# Mutational analysis of an antibody Fv designed against flagellar protein FliT

Target, FliT from Eubacteriales (possibly a single domain): MIELANKYKDISLDIINKLKNKDIEEINELLDIRQNILDDVTNSKQFKDILLKENILNIDETIKSLVKEQIESKKEEIKEHNRSKKASMSYINIGKENLNIFNKKV

Starting Fv: VH: QVQLQQPGTELVNPGASLKMSCKTSGYPFRNFFLHWVKQTPGQGLEWIGAILPKIDFISYSQKFKGKATLTTDTSSSTAYMQLSSLTSEDSAVYYCARSAHDDDHYWGQGTSVTVSS VL: QIVLTQSPSSLAVSVGEKVTLSCKSSQSLYDEVYGKDRLAWYQQKSGRSPKLLLHWASTRESGVPDRFTGSGSGTDFTLTISSVKAEDLAVYYCQQQNLEPLTFGGGTKLEIK

The site was largely helical. The antibody heavy chain (HC) covered a hydrophobic patch of FliT formed by Leu4, Ile11, Ile33 and Ile37, bordered by Asn36 and the acidic Glu26, Glu29, Asp39 and Asp40. The light chain (LC) mainly met the adjoining stretch from Thr42 to Lys45.

Antibody residues are prefixed HC or LC and numbered sequentially along each chain; unprefixed residues belong to FliT. Each round mutated the best design so far, called the incumbent. All structures and effects were computational predictions, untested by experiment.

## 1. HC H101R + HC D102N

The mutations evaluated were HC H101R + HC D102N, and the resulting Fv was predicted to bind more tightly than the starting design. In CDR-H3, HC His101 had hydrogen-bonded to Asn36 and Asp39. Arginine kept the first bond, reached Gln35 and formed a salt bridge with Asp39. HC position 102 made no stable contact in either form, while HC Asn31 and HC His35 gained hydrogen bonds to Glu29 and Asp40, respectively. Both mutations made the loop more positive, plausibly suiting this acidic surface, and both were carried forward.

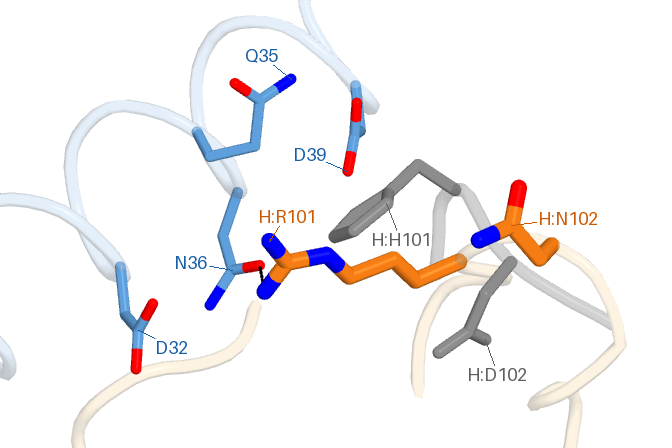
HC H101R + HC D102N near Asp32, Gln35, Asn36 and Asp39, with old side chains gray, new ones orange and target residues blue. Each close-up shows one of several predicted models, with close polar atoms joined by dashes; the text counts only contacts that most of the models share.

## 2. HC F33Y + HC F57A

As a variant of the incumbent, HC F33Y + HC F57A was a far weaker predicted binder. HC Phe33 in CDR-H1 had rested against Leu4, Ile37 and Asp40, but tyrosine retained only Asp40. In CDR-H2, alanine scarcely reached the surface that HC Phe57 had covered at Glu3, Leu4 and Lys7. Poorer hydrophobic packing probably contributed, as did loss of the Asp39 salt bridge. The pair was discarded.

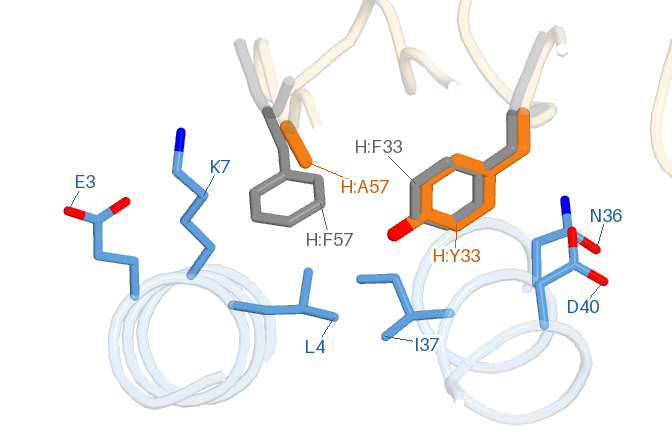
HC F33Y + HC F57A near Glu3, Leu4, Lys7, Ile37 and Asp40.

## 3. HC L52F + LC N98P

According to the model, HC L52F + LC N98P likely had little effect on binding. The larger CDR-H2 side chain extended its contacts from Ile37 to Ile33 and Asn36, but HC Phe33 lost Ile37 and HC Phe57 lost Lys7, suggesting an even trade. In CDR-L3, proline preserved the main-chain hydrogen bond to Asn43, which evidently did not require asparagine. The incumbent stayed.

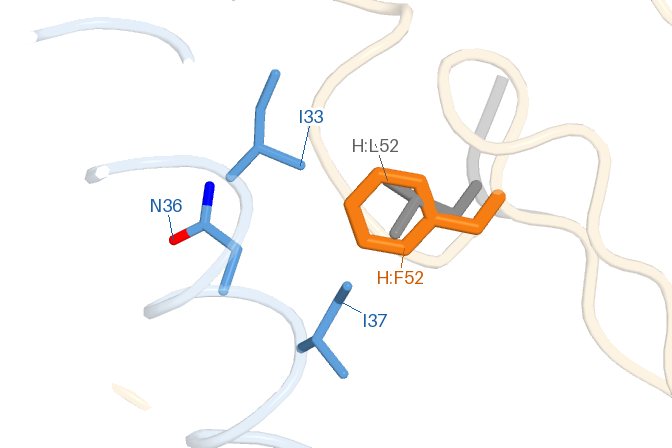
HC L52F near Ile33, Asn36 and Ile37.

## 4. HC N31Y + HC R101Q

When HC N31Y + HC R101Q was introduced into the incumbent, predicted binding declined sharply. Tyrosine in CDR-H1 still lay against Glu29 and Ile33 but lacked the asparagine's hydrogen bond to Glu29. Neutral HC Gln101 gave up both the Asp39 salt bridge and the Asn36 hydrogen bond. Either loss of polar pairing could have mattered, and neither mutation was kept.

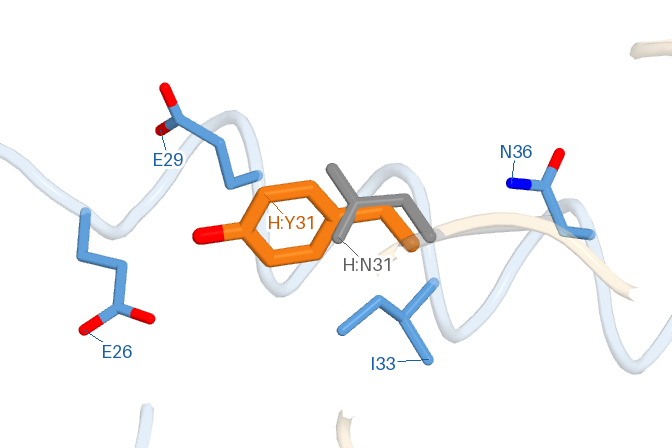
HC N31Y near Glu26, Glu29, Ile33 and Asn36.

## 5. LC Y34I + LC L99R

With LC Y34I + LC L99R, predicted binding went down. LC Tyr34 in CDR-L1 had hydrogen-bonded to the Leu38 backbone and leaned on Ser44, whereas isoleucine, shorter and lacking a hydroxyl, found no lasting partner. Arginine in CDR-L3 maintained the leucine's contact with Asn43. Farther away, HC Asn31 lost its hold on Glu29. The cost could not be assigned to one mutation, and both were dropped.

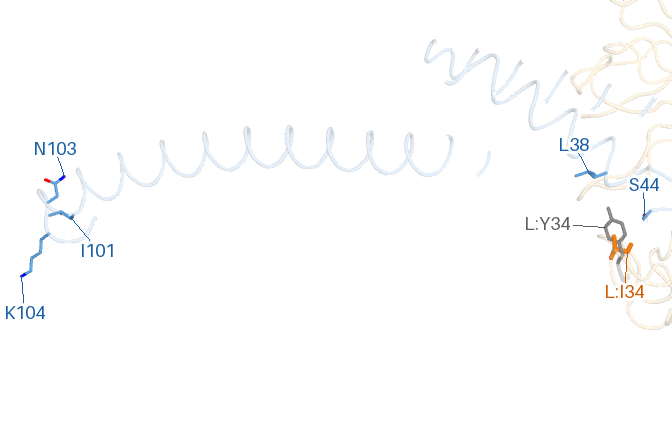
LC Y34I near Leu38, Ser44 and Lys104.

## 6. HC N31D + HC F57I

The pair evaluated was HC N31D + HC F57I, and the resulting Fv was predicted to bind far more loosely than the incumbent. HC Asp31 placed a negative charge beside Glu29, replacing a hydrogen bond with probable repulsion. HC Ile57 still met Glu3, Leu4 and Lys7, although HC Phe33 lost Leu4. The charge conflict was the more obvious explanation, but was not isolated. The incumbent remained.

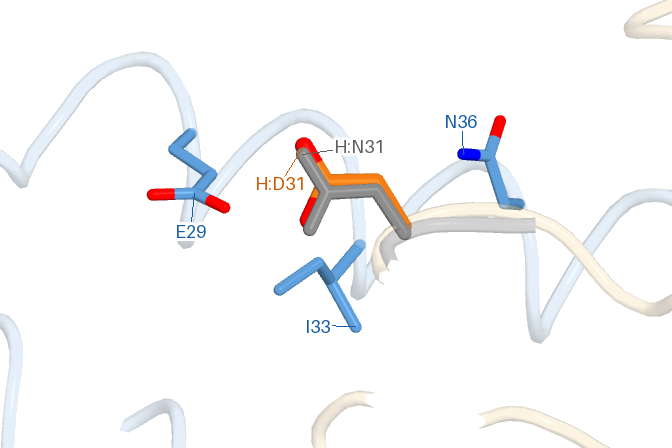
HC N31D near Glu29, Ile33 and Asn36.

## 7. HC F33S + HC K54R

As a variant of the incumbent, HC F33S + HC K54R was a weaker binder in the model. Small, polar HC Ser33 lost Leu4 and Ile37 and only grazed Asp40, which also lost its bond to HC His35. In CDR-H2, arginine lay against Ile33 just as lysine had. Removal of the phenyl ring thus seemed the likelier cause, and the variant was set aside.

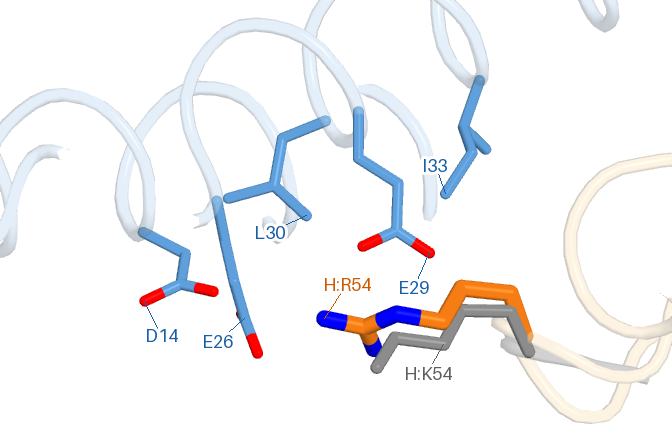
HC K54R near Glu26, Glu29, Leu30 and Ile33.

## 8. HC F32H + LC Y34I

The model indicated that HC F32H + LC Y34I likely left binding about the same. Histidine in CDR-H1 made less contact with Asn36 than phenylalanine had, while LC Ile34 exchanged Leu38 and Ser44 for Lys104. Unless the histidine compensated, the tyrosine's contacts were dispensable, which cast suspicion on LC L99R in round 5. The incumbent was retained.

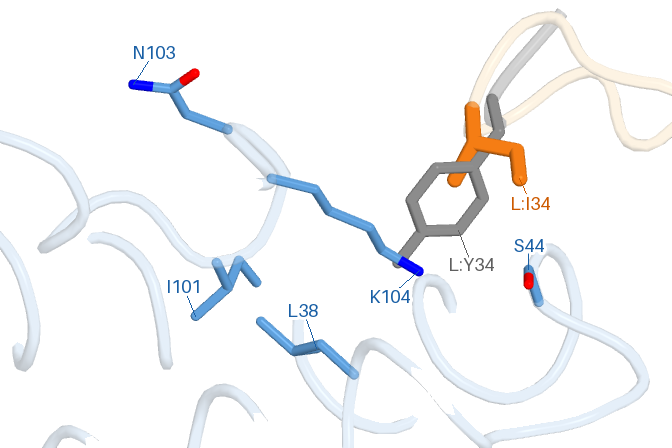
LC Y34I near Leu38, Ser44, Ile101, Asn103 and Lys104.

## 9. HC L52F + HC I55T

When HC L52F + HC I55T was introduced, computed binding declined. HC Ile55 in CDR-H2 had contacted Lys7 and Ile11 and bonded to Lys7 through its backbone; threonine kept only the Lys7 packing. HC Phe52 again added Ile33 while neighbouring rings lost contacts. Because HC L52F had been tolerated in round 3, the smaller, more polar threonine was the likelier liability. Neither was adopted.

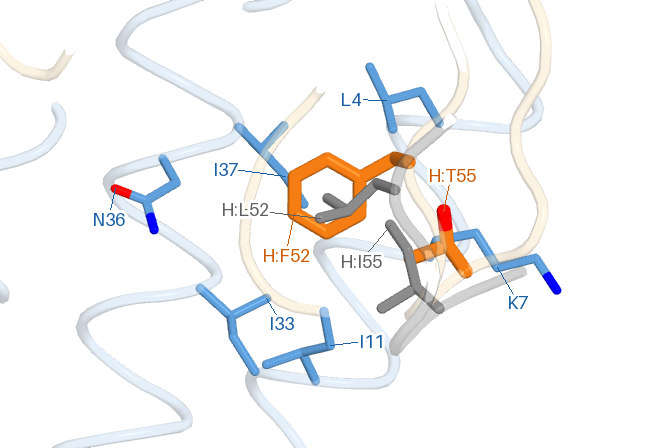
HC L52F + HC I55T near Lys7, Ile11, Ile33 and Ile37.

## 10. HC S99R + LC Q97D

With HC S99R + LC Q97D, predicted binding went up. In CDR-H3, the serine's hydrogen bond to Asp40 gave way to an arginine that lay against this residue and formed a salt bridge with it. LC position 97 in CDR-L3 only brushed Thr42 before and after. Among other shifts, HC Ile55 gained Ile37 and LC Tyr34 lost its Leu38 bond. The new charge pair plausibly drove the gain, and both mutations entered the incumbent.

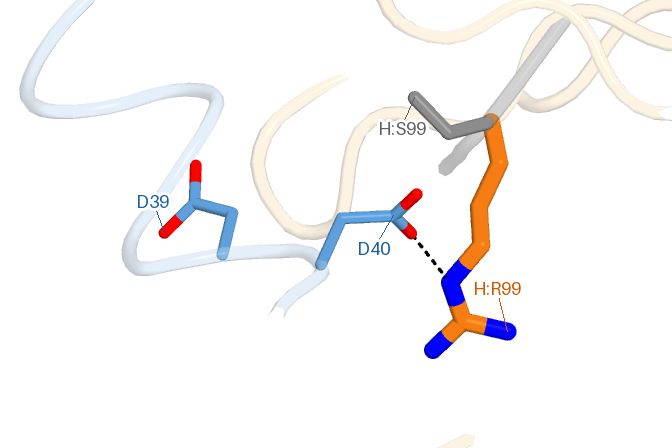
HC S99R near Asp39 and Asp40.

## 11. HC R101M + LC E32G

Under evaluation was HC R101M + LC E32G, which gave a far looser predicted binder than the incumbent. HC Arg101 had rested on Asp39, and LC Glu32 in CDR-L1 had formed a salt bridge with Lys45. The variant could not be placed reliably on FliT, so its contacts were unknown. Removing two complementary charges was a plausible cause, and the pair was rejected.

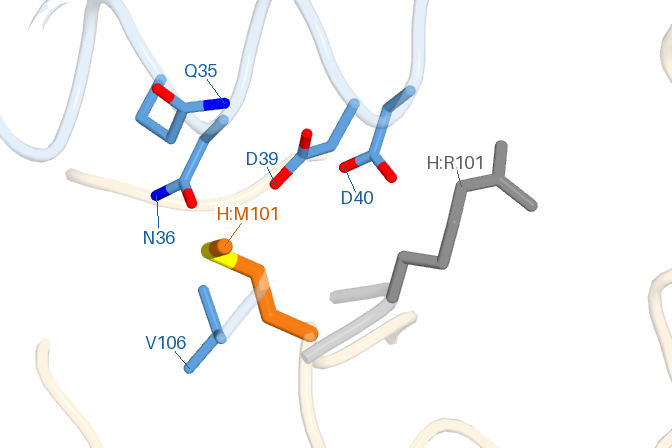
HC R101M near Gln35, Asn36, Asp39 and Asp40.

## 12. HC F32V + LC E100Y

As a variant of the incumbent, HC F32V + LC E100Y was expected to be a much weaker binder. HC Phe32 had contacted Asn36, and LC Glu100 in CDR-L3 had contacted Thr42. One mutation removed a ring and the other added one, but without a dependable modelled complex, contacts could not explain the result. The incumbent stood.

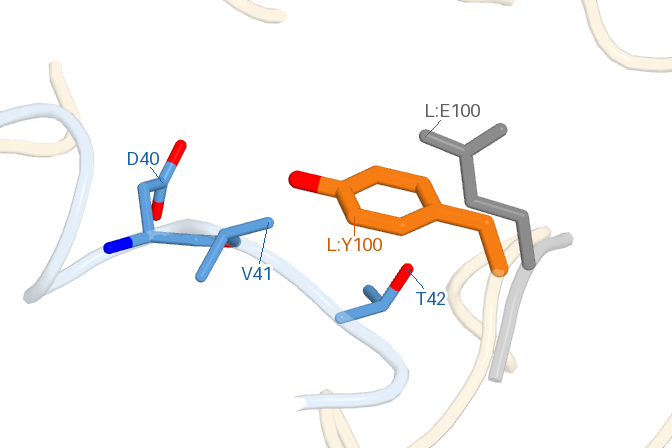
LC E100Y, overlaid on the earlier design's pose, near Asp40, Val41 and Thr42.

## 13. HC F57M + LC L99N

By the model's account, HC F57M + LC L99N likely diminished binding. Methionine preserved the contacts with Glu3, Leu4 and Lys7, though a flexible chain may have matched them less well than a flat ring. LC Asn99 only skimmed Thr42 and Asn43, whereas leucine had packed against Asn43. Either change could have loosened the fit, and both were discarded.

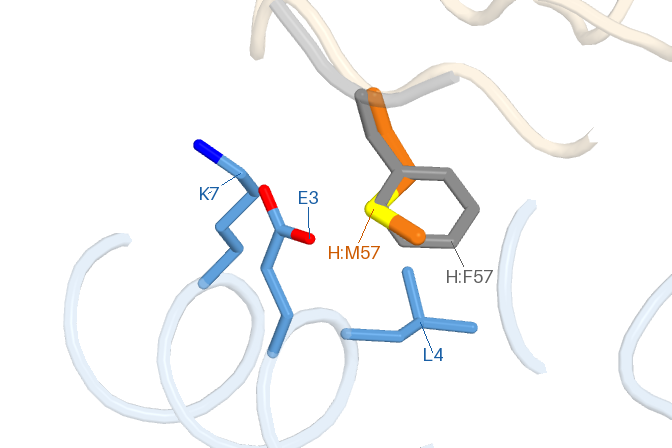
HC F57M near Glu3, Leu4 and Lys7.

## 14. HC R99K + LC D97H

When HC R99K + LC D97H was introduced, predicted binding held roughly steady. Lysine kept the positive charge but lost the Asp40 salt bridge. Meanwhile, LC His97 settled against Asp40 and hydrogen-bonded to its backbone, and LC Tyr34 regained its Leu38 bond. These light-chain gains may have offset the loss. The incumbent was unchanged.

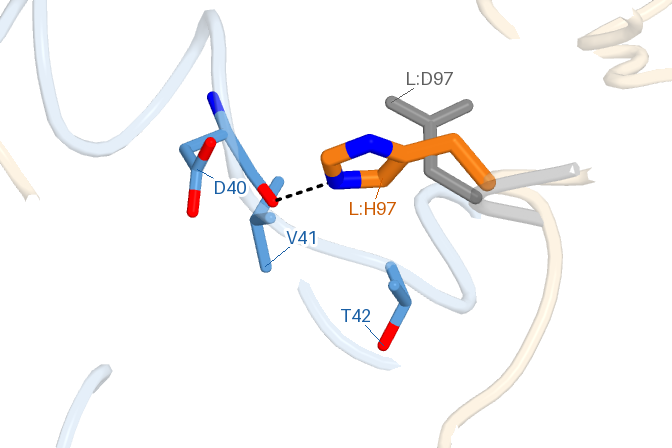
LC D97H near Asp40, Val41 and Thr42.

## 15. HC F32Q + LC D31R

With HC F32Q + LC D31R, computed binding went down steeply. The mutations removed the ring contacting Asn36 and the CDR-L1 aspartate that hydrogen-bonded to Ser44. A long cation might also have been unwelcome near Lys45, but no trustworthy binding geometry emerged to support this idea. Neither mutation was retained.

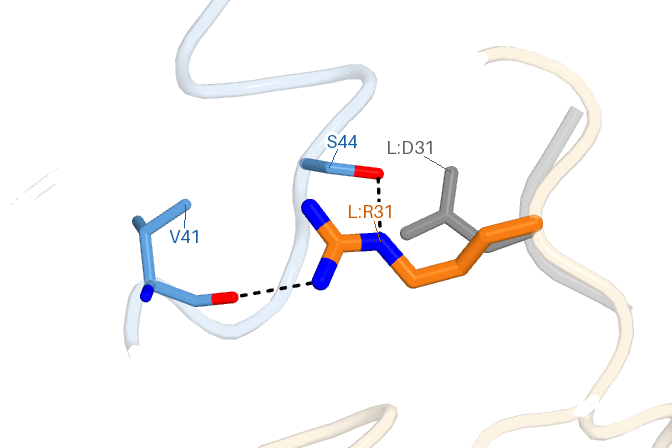
LC D31R near Val41 and Ser44.

## 16. HC R99S + LC L99Y

The combination evaluated was HC R99S + LC L99Y, and the resulting Fv was modelled as a far looser binder. Reverting to serine reduced the Asp40 salt bridge to a hydrogen bond, and HC Ile55 lost Ile37, undoing gains from round 10. Bulky LC Tyr99 lost Asn43 and hardly reached Thr42. Both mutations may have contributed, and the incumbent stayed.

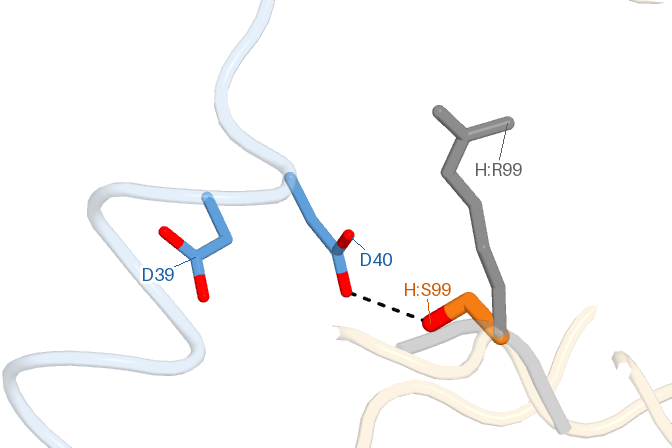
HC R99S near Asp39 and Asp40.

## 17. HC R30Y + LC L102I

Judging from the model, HC R30Y + LC L102I likely had no appreciable effect on binding. Tyrosine in CDR-H1 forfeited the arginine's salt bridge with Glu29, while LC position 102 in CDR-L3 remained marginally in touch with Thr42. The contacts did not explain this tolerance; perhaps that salt bridge contributed little. The variant was not adopted.

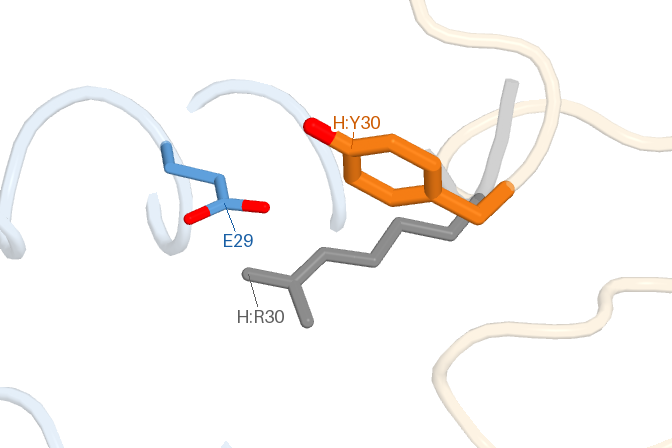
HC R30Y near Glu29.

## 18. HC F32Y + LC R38G

When HC F32Y + LC R38G was introduced, predicted binding improved. HC Tyr32 preserved the ring contact with Asn36. Glycine in CDR-L1 removed the hydrogen bonds from LC Arg38 to Ser44 and the Val41 backbone, but HC Arg101 took over both partners and bonded to Asp39 and Asp40 through its own backbone. HC Ala100 also came against Asp40. Removing a bulky cation may have let CDR-H3 settle closer, although neither mutation was tried alone. Both were kept.

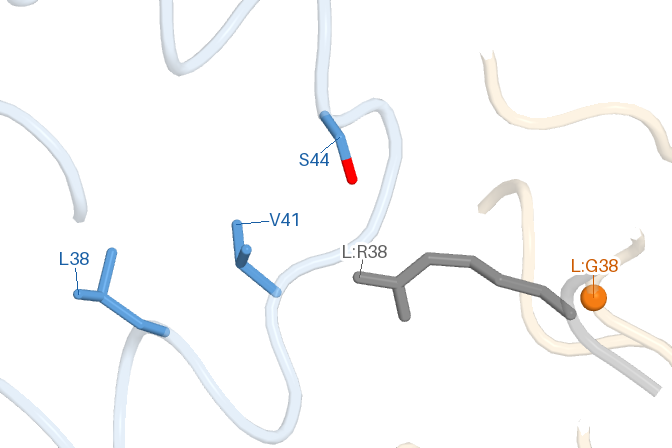
LC R38G near Leu38, Val41 and Ser44.

## Final design and target preferences

The best design overall came from round 18: VH: QVQLQQPGTELVNPGASLKMSCKTSGYPFRNYFLHWVKQTPGQGLEWIGAILPKIDFISYSQKFKGKATLTTDTSSSTAYMQLSSLTSEDSAVYYCARRARNDDHYWGQGTSVTVSS VL: QIVLTQSPSSLAVSVGEKVTLSCKSSQSLYDEVYGKDGLAWYQQKSGRSPKLLLHWASTRESGVPDRFTGSGSGTDFTLTISSVKAEDLAVYYCQQDNLEPLTFGGGTKLEIK

It carried HC F32Y + HC S99R + HC H101R + HC D102N + LC R38G + LC Q97D. Its interface was confidently modelled, and its predicted binding was far better than that of the starting Fv.

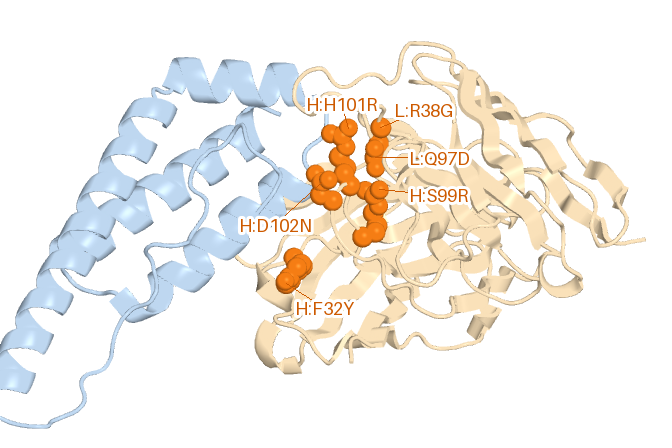
The final complex, with FliT pale blue, the Fv pale orange and side chains differing from the start shown as orange spheres.

The predictions favored a more positive CDR-H3 facing Asp39 and Asp40, with arginines at HC positions 99 and 101, apparently helped by space at LC position 38. Over the hydrophobic patch they favored large nonpolar side chains, namely HC Phe33, HC Ile55 and HC Phe57. They also favored a neutral hydrogen-bonding residue at HC position 31 and a ring at HC position 32. On the light chain, the preferred set was LC Asp31 for Ser44, LC Glu32 for Lys45 and LC Leu99 for Asn43.

Because mutations came in pairs, these assignments remained inferences. With that caveat, the predictions argued against placing an acid beside Glu29, using small or polar residues over the hydrophobic patch, replacing LC Leu99, or removing the charges that complemented Asp39, Asp40 and Lys45.